# A minibinder against Arabidopsis methionine sulfoxide reductase B1

A phenylalanine on a loop, set among other hydrophobic residues, marked the binding site on the chloroplastic peptide methionine sulfoxide reductase B1 of Arabidopsis thaliana. The binder was a three-helix protein of 67 residues. All structures and binding effects here were computed, not measured.

Target sequence: EAEKNEFASLSENEWKKRLTPEQYYITRQKGTERAFTGEYWNSKTPGVYNCVCCDTPLFDSSTKFDSGTGWPSYYQPIGNNVKTKLDLSIIFMPRQEVVCAVCNAHLGHVFDDGPRPTGKRYCLNSAALKLNALEKTRD

Starting binder: QEIPLSPEQLALLARLQDYRRRFKALQRANLPIDPAEMKEFLELSREALKNMSPEQIFYAIRRYFPQ

Co-folded model of the target and the binder:
């Protein structure tokens, strides 16, 4: 059906071949990068952030904001290209996990303390994302 | 070893256990969680952290939320 795609059948060994160890740890083993160490936490470069695993466009840079947390933060995803799941791994601190809707890559978590217009803060791992920067036009 | 918990603290923990059990079942069945129940669950979780000492929290985790 509609949920069947080429990424659903990939083995963990196949993901290890496609991804760096850090990317695999973050996206396939639900890891978290250390705050203030990722590539994009302070990036202001215009462009589109894609899933590092399957290249699905996930966040437009226009929705990126400085949250002060040390992780890249966005207030709105592109279309329905991410999904959320309740994360009960921390007792008394439940969170909403954010995953790529196409390949289920772990991206990070979303919170309700974000800015207008959505009120959402999608707090993601840089290692789960690949920025396709807008090219400057030569004159 | 035994850390006393008030009746109010015990009632709060029971509600959290119930929500957690039900939400895990819904996730296993790939069913949505009611947004109003999610909001209440988050509020109760914050209340538990605010209204319990660190010793009580460790005790409650071991006693009422085992792995």
């Amino acid at each position: 059906e509609a949920e069947k795609n080429e990424f659903a059948s990939l083995s963990e060994n196949e993901w290890k071949k496609r991804l760096t160890p850090e990317q695999y740890y973050i996206t396939r083993q639900k890891g978290t990068e250390r705050a203030f160490t990722g590539e994009y936490w302070n990036s202001k470069t215009p462009g589109v952030y894609n899933c590092v695993c399957c290249d699905t466009p996930l966040f437009d840079s226009s929705t990126k904001f400085d949250s002060g947390t040390g992780w890249p933060s966005y207030y709105q995803p592109i279309g329905n290209n991410v999904k959320t799941k309740l994360d009960l791994s921390i007792i008394f601190m439940p969170r909403q996990e954010v995953v790529c809707a196409v390949c289920n890559a772990h991206l990070g978590h979303v919170f309700d303390d974000g800015p207008r217009p959505t009120g959402k803060r999608y707090c993601l791992n840089s290692a789960a994302l690949k920025l396709n920067a807008l090219e400057k036009t030569r004159d | 070893q035994e850390i006393p918990l008030s009746p109010e603290q015990l009632a709060l923990l029971a509600r959290l256990q119930d929500y957690r059990r039900r939400f895990k079942a819904l996730q296993r069945a790939n069913l949505p969680i009611d947004p109003a129940e999610m909001k209440e669950f988050l509020e109760l979780s914050r209340e538990a952290l605010k209204n319990m000492s660190p010793e009580q929290i460790f005790y409650a985790i071991r006693r009422y939320f085992p792995q």

That phenylalanine, target F92, initially lay among binder L13, L16, S45, A48, L49, I57, I61 and F65. Along the neighbouring strand, target L86 met binder F23, Q27, I33 and M38. Every swap was made in the binder, and residues numbered 85 or higher belong to the target.

## Around the target's F92 loop

Relative to the starting design, L49→A with I61→Q made the predicted interaction much stronger in trial 1, and the pair was carried forward. On helix 3, I61 had offered only nonpolar contact to target I91 and F92. Glutamine still touched F92 and added hydrogen bonds to the backbone of S89 and I91. On helix 2, the smaller A49 stayed against F92, while S45 gained bonds to the backbone of I91 and F92. Satisfying the loop's polar backbone plausibly helped, though neither swap was tested alone.

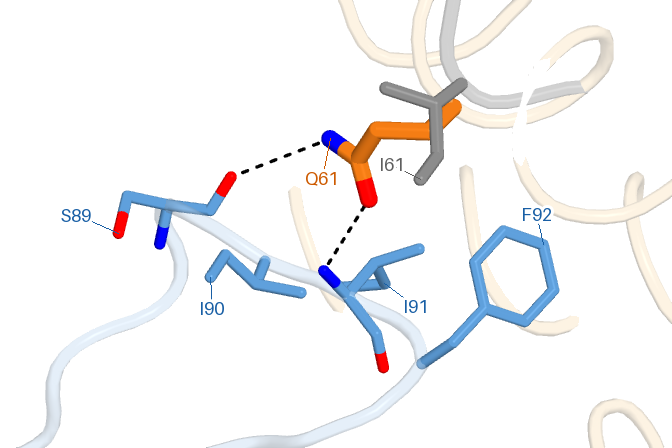
I61→Q beside target S89, I90, I91 and F92, with the old binder laid onto the new pose, the old side chain gray, the new one orange and target residues blue. The close-ups each come from a single predicted structure, whose polar contacts are dashed; the text follows the consensus of the predictions, so the two can differ.

With R20→F and I57→K in place in trial 2, predicted binding was about the same as for the running best, which stood. On helix 1, F20 reached target L88 as well as I91, and on helix 3, K57 lay against F92 as isoleucine had. Gains around L86 and L88 may have been offset by losses at F92, which no longer met A49 or bonded to S45.

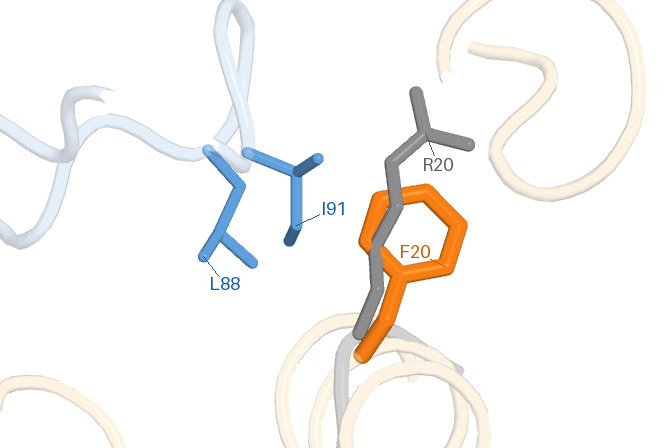
R20→F beside target L88 and I91.

For the S45→W and Q61→R variant of trial 3, the computed strength of binding shrank sharply. Serine and glutamine had each bonded to the loop's backbone, and their replacements left no reliable bound arrangement to inspect. Tryptophan may have been too large to sit so near the target's main chain, although arginine could also have contributed.

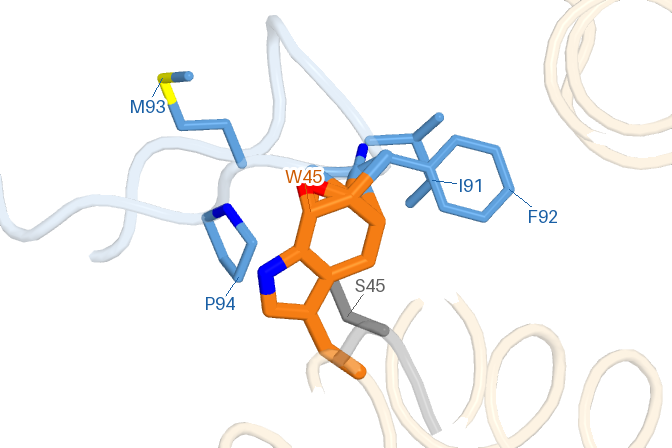
S45→W with target I91, F92, M93 and P94.

Introduced into the running best in trial 4, Q27→N, S45→A, I57→K and Q61→D produced a probable loss in predicted binding. N27 on helix 1 gained a hydrogen bond to the backbone of target L86, and K57 remained on F92. However, A45 could not make serine's bonds, and D61 only grazed the loop. Aspartate is shorter than glutamine and lacks its amide donor, so it may have suited that backbone poorly.

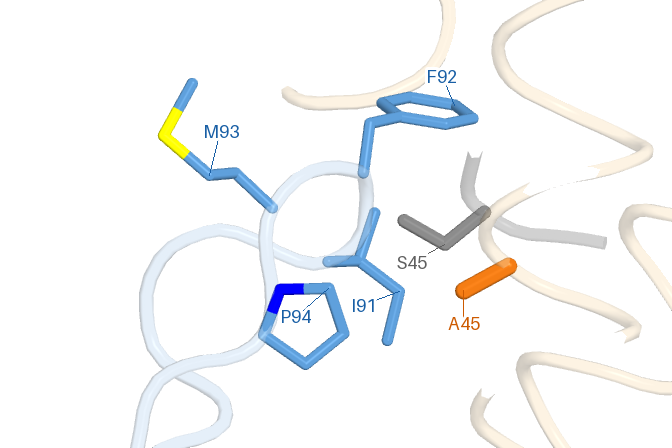
S45→A with target I91, F92, M93 and P94.

All told, the trial 5 variant, with M38→L, F41→S, Q61→M and F65→L, was predicted to bind far more weakly. Its placement on the target was uncertain. Previously M38 had touched target L86, F41 had spanned L88, I91 and P94, and F65 had covered I91 and F92. Removing those aromatic rings along with the Q61 amide probably cost both packing and hydrogen bonding.

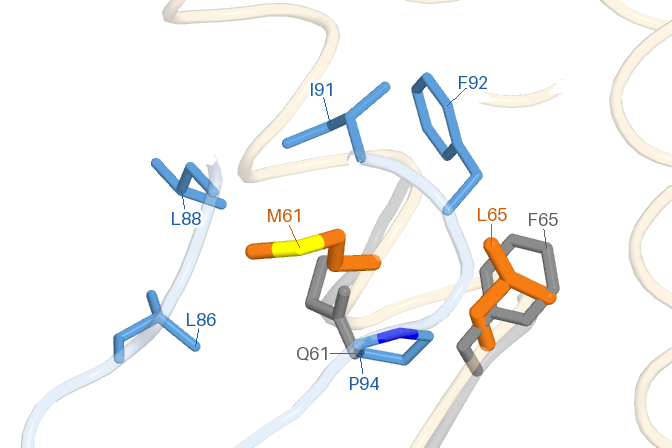
Q61→M and F65→L with target L86, L88, I91, F92 and P94, the old binder laid onto the new pose.

Relative to the running best, L13→W, L16→M, F23→Q and S45→I made the modelled interaction much weaker in trial 6. No dependable complex emerged. On helix 1, L13, L16 and F23 had met target F92, I91 and L86, respectively. Crowding at positions 13 and 45, or a polar group facing L86, could each have been responsible.

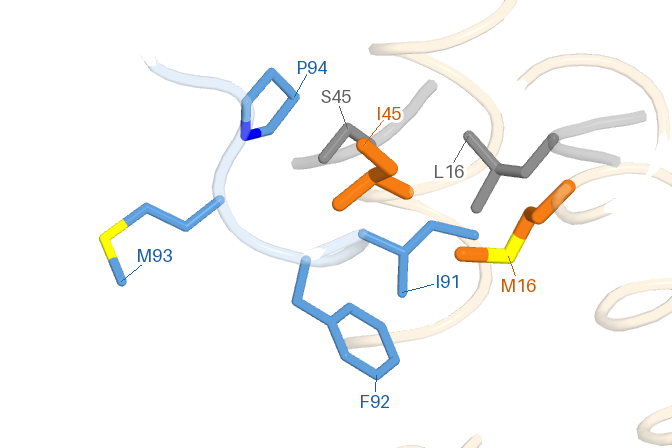
S45→I and L16→M near target I91, F92, M93 and P94.

## Helix 2 and the target's strands

With R20→F, M38→R, L42→F and K50→Q in place in trial 7, predicted binding was stronger, and this design became the running best. F20 covered target L88 and I91. R38 kept methionine's contact with L86 and added a hydrogen bond to Q96, while F42 spread beyond P94 onto L86 and R95. Position 50 had no lasting contact before or after. Since R20→F had been part of a neutral pair earlier, wider coverage of the strands seemed the likelier explanation.

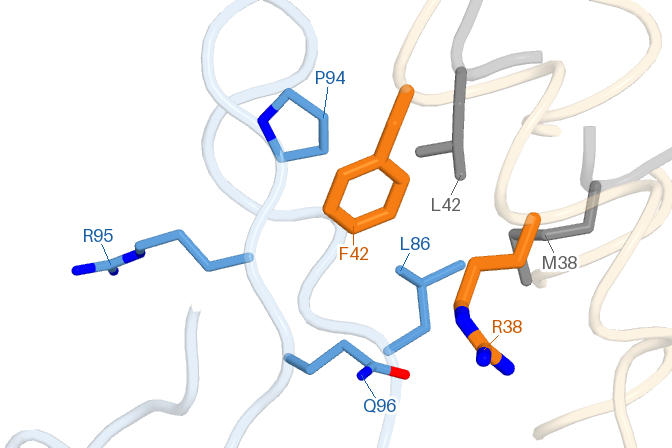
L42→F and M38→R with target L86, P94, R95 and Q96.

For the R38→L and A48→G variant of trial 8, the computed strength of binding persisted, and neither swap was kept. Leucine held on to target L86 but gave up Q96, and glycine, lacking alanine's methyl group, scarcely reached F92. The bond to Q96 therefore looked dispensable, at least with L86 still covered.

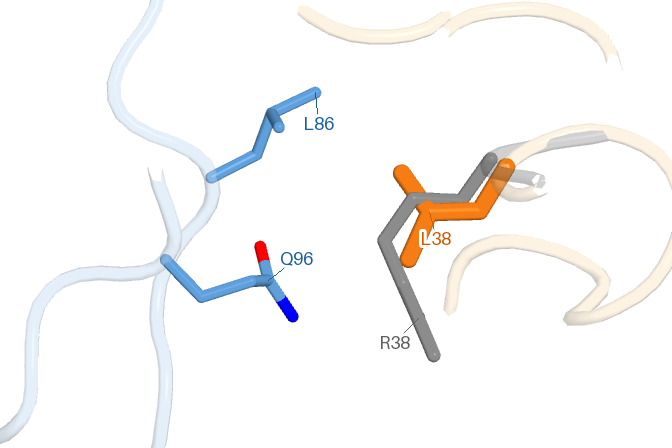
R38→L beside target L86 and Q96.

Introduced into the running best in trial 9, R38→S and F65→K produced a large loss in predicted binding. The binder could not be placed with confidence. Serine was probably too short to follow arginine to target L86 and Q96, and lysine put a charge where a ring had covered the nonpolar I91 and F92. Their separate effects were unresolved.

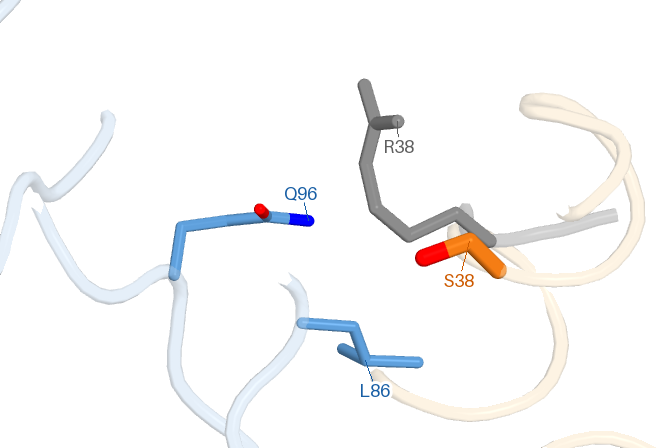
R38→S beside target L86 and Q96.

## The loop backbone and the charged rim

All told, the S45→A and I57→K variant of trial 10 bound no differently in the prediction, so the running best stayed. A45 lost the hydrogen bond to target I91 but still touched P94, and K57 retained contact with F92. Set beside the tryptophan and isoleucine variants, this suggested that small size mattered more at position 45 than the hydroxyl did.

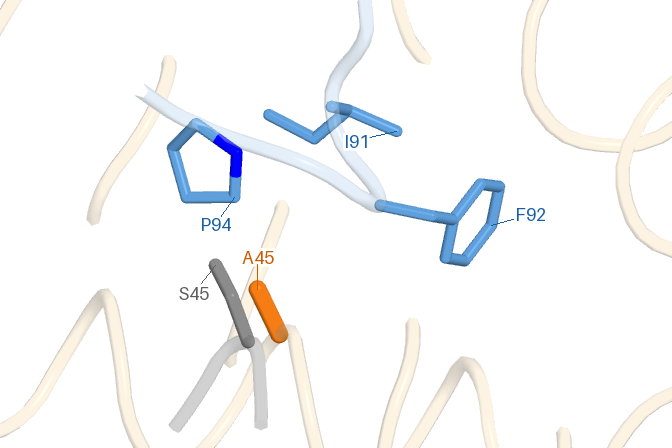
S45→A with target I91, F92 and P94.

Relative to the running best, L16→V and Q67→V made the predicted interaction weaker in trial 11. Position 16 was marginal to the interface either way. The C-terminal Q67 had bonded to the backbone of target L88 and rested on S89, whereas valine made no persistent contact. S45 and Q61 also lost their bonds to I91, so the swaps may have loosened the seating of the whole loop.

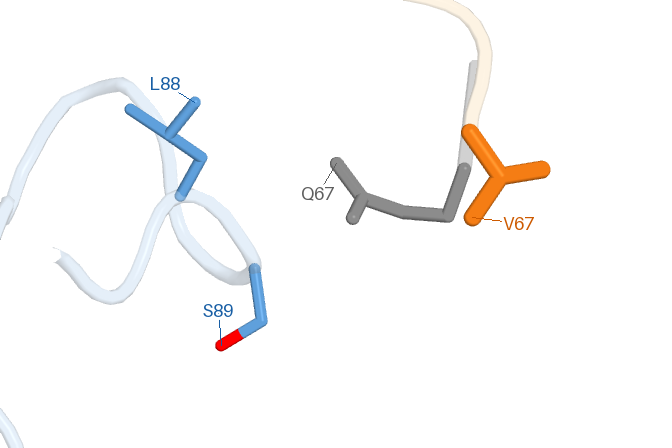
Q67→V beside target L88 and S89.

With P35→E and I57→R in place in trial 12, predicted binding was stronger than for the running best, and both were carried forward. P35 on helix 2 had not engaged the target, but glutamate formed a salt bridge with K120, while binder R38 gained one with D112. Each also lay near a like charge, E35 by D112 and R38 by K120. R57 kept isoleucine's contact with F92. The new charge pairing was a plausible source of the gain, but was not isolated.

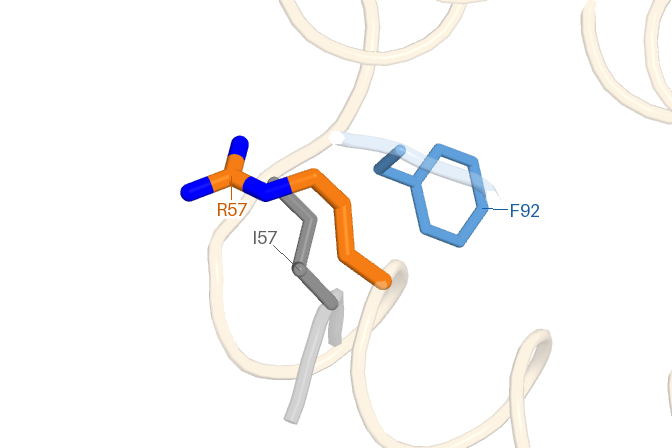
I57→R beside target F92.

## The hydrophobic face from L86 to P94

For the trial 13 variant, with F20→E, F42→Y, S45→A and Q61→I, the computed strength of binding shrank. E20 still met target L88 and I91, but brought a charge to that nonpolar surface. Y42 kept L86 and P94 and lost R95. A45 and I61 touched F92 without the backbone bonds of their predecessors. Because S45→A had been tolerated in trial 10, suspicion fell more on the other swaps.

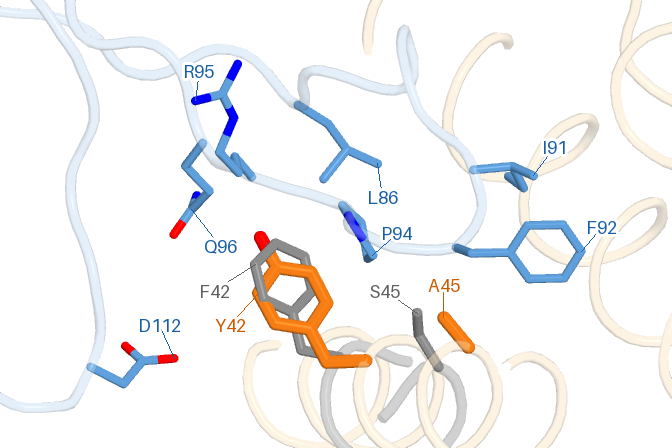
F42→Y and S45→A with target L86, I91, F92, P94, R95, Q96 and D112.

Introduced into the running best in trial 14, Q27→V, F41→W, F42→Q and Q61→W produced a large loss in predicted binding. There was no trustworthy pose from which to read new contacts. Q27 and Q61 had bonded to the target's backbone, and F41 and F42 had shared P94, so polar anchoring and hydrophobic fit were probably disturbed together.

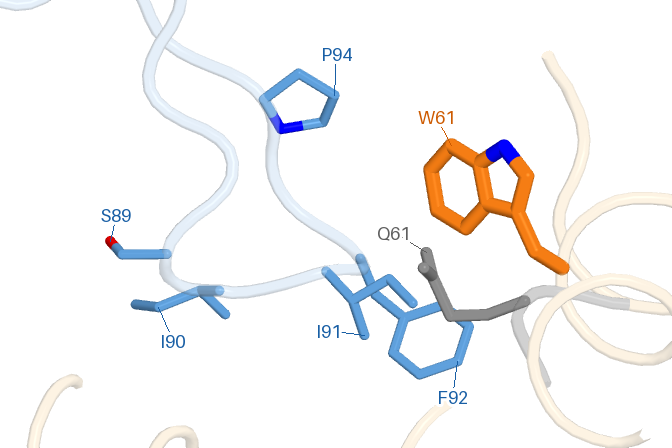
Q61→W with target S89, I90, I91, F92 and P94.

All told, the F23→I and F41→V variant of trial 15 was predicted to bind more weakly. I23 kept target L86 and added L88. Valine at position 41, however, only brushed L88, where phenylalanine had bridged L88, I91 and P94, and the salt bridge from E35 to K120 disappeared. An underfilled hydrophobic patch was a reasonable reading.

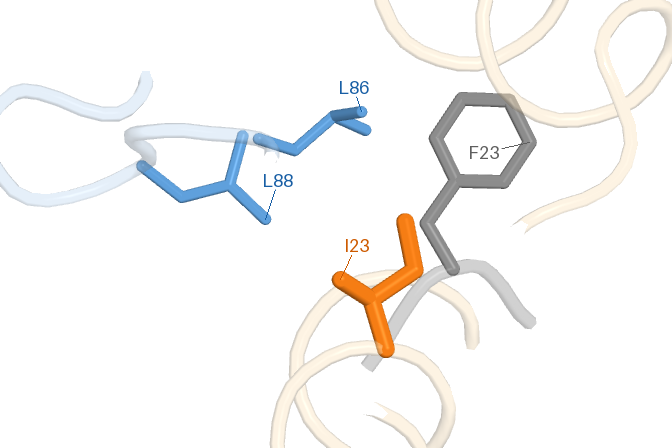
F23→I beside target L86 and L88.

Relative to the running best, F41→W and M52→L made the modelled interaction much weaker in trial 16. W41 met the same target residues as phenylalanine, and L52, in the loop after helix 2, stayed on F92. S45 lost its bond to the F92 backbone, but the contacts did not explain so large a drop.

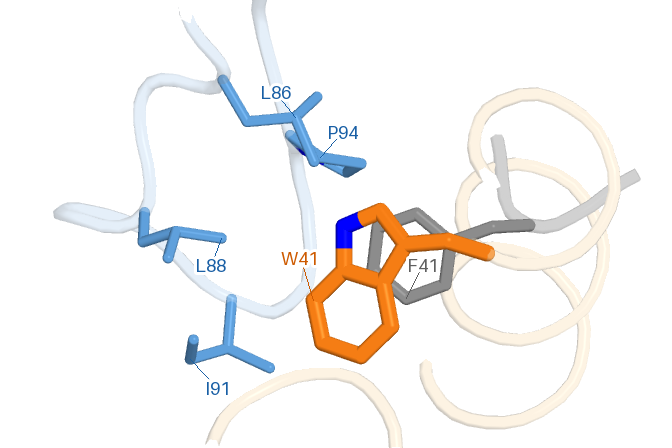
F41→W with target L86, L88, I91 and P94.

With F41→L and R57→W in place in trial 17, predicted binding was far weaker than for the running best. W57 still lay against target F92, but L41 lost I91 and hardly reached L88 or P94. The links from E35 to K120 and the hydrogen bond from R38 to Q96 also went. Like valine, leucine seemed unable to replace the broad, flat ring, though tryptophan at position 57 may have shared the cost.

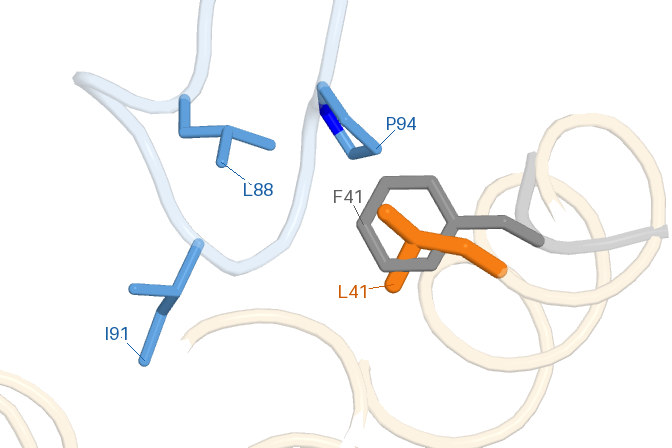
F41→L with target L88, I91 and P94.

## Polar positions on helices 1 and 2

For the trial 18 variant, with K24→R, N30→D, K39→R and R57→K, the computed strength of binding shrank slightly. Position 24 still only skimmed target L88, loop position 30 remained out of steady contact, and K57 stayed on F92. R39 gained a salt bridge with D112 while remaining close to the like-charged K120. The contacts gave no clear cause for the dip.

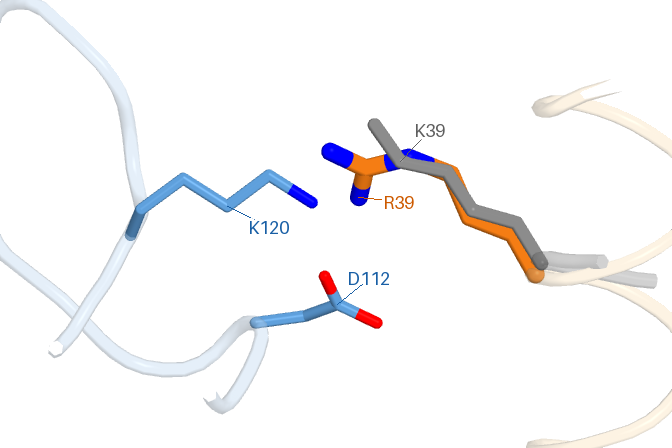
K39→R beside target D112 and K120.

Introduced into the running best in trial 19, Q27→L and S45→Y produced a large loss in predicted binding. The bound arrangement was left undefined. Leucine could not supply glutamine's hydrogen bond to the backbone of target L86, and tyrosine probably crowded the space where serine had met I91, F92 and P94, consistent with the other bulky swaps there.

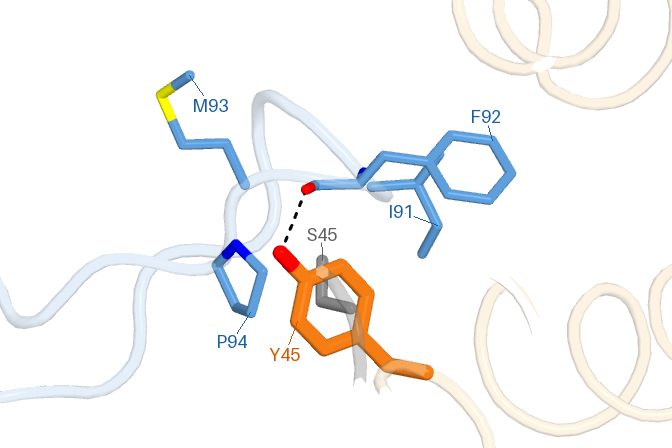
S45→Y with target I91, F92, M93 and P94.

## The whole interface

The overall best was the design from trial 12, which was predicted to bind far more strongly than the start, with a confidently modelled interface. It carried R20→F, P35→E, M38→R, L42→F, L49→A, K50→Q, I57→R and I61→Q.

Final binder: QEIPLSPEQLALLARLQDYFRRFKALQRANLPIDEAERKEFFELSREAAQNMSPEQRFYAQRRYFPQ

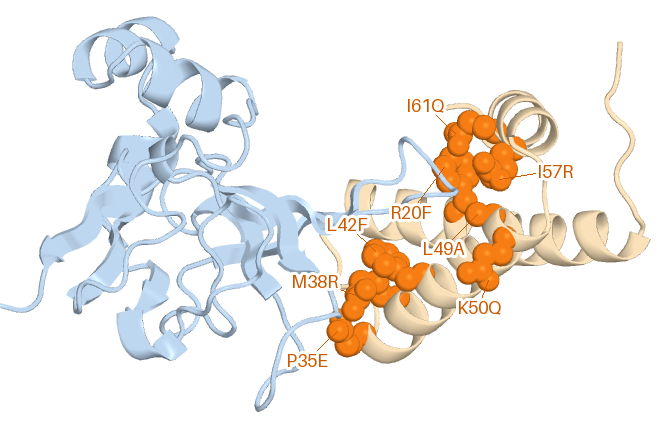
The final complex, with the target pale blue, the binder pale orange and side chains that differ from the start shown as orange spheres.

The predictions favored a binder that covered the target's hydrophobic side chains while hydrogen bonding to the backbone between them. Binder F20, F23, F41, F42 and F65 supplied aromatic cover for target L86, L88, I91 and P94. Phenylalanine looked especially suited to position 41, since every variant with a smaller or larger residue there fared worse. Target F92 sat among binder L13, A48, A49, M52, R57 and A60, and position 57 kept that contact with either a nonpolar or a long basic side chain.

For the backbone, the predictions favored glutamine at binder position 61, supported by Q27 and Q67, and a small residue, serine or alanine, at 45. At the rim, they favored arginine or leucine at 38 to cover target L86, and the best design paired E35 and R38 with target K120 and D112. They disfavored variants with bulk at 45, a charge at 65, an acid at 20, or a replacement for glutamine at 61 or 67. Since every trial combined swaps, each of these preferences remained an inference.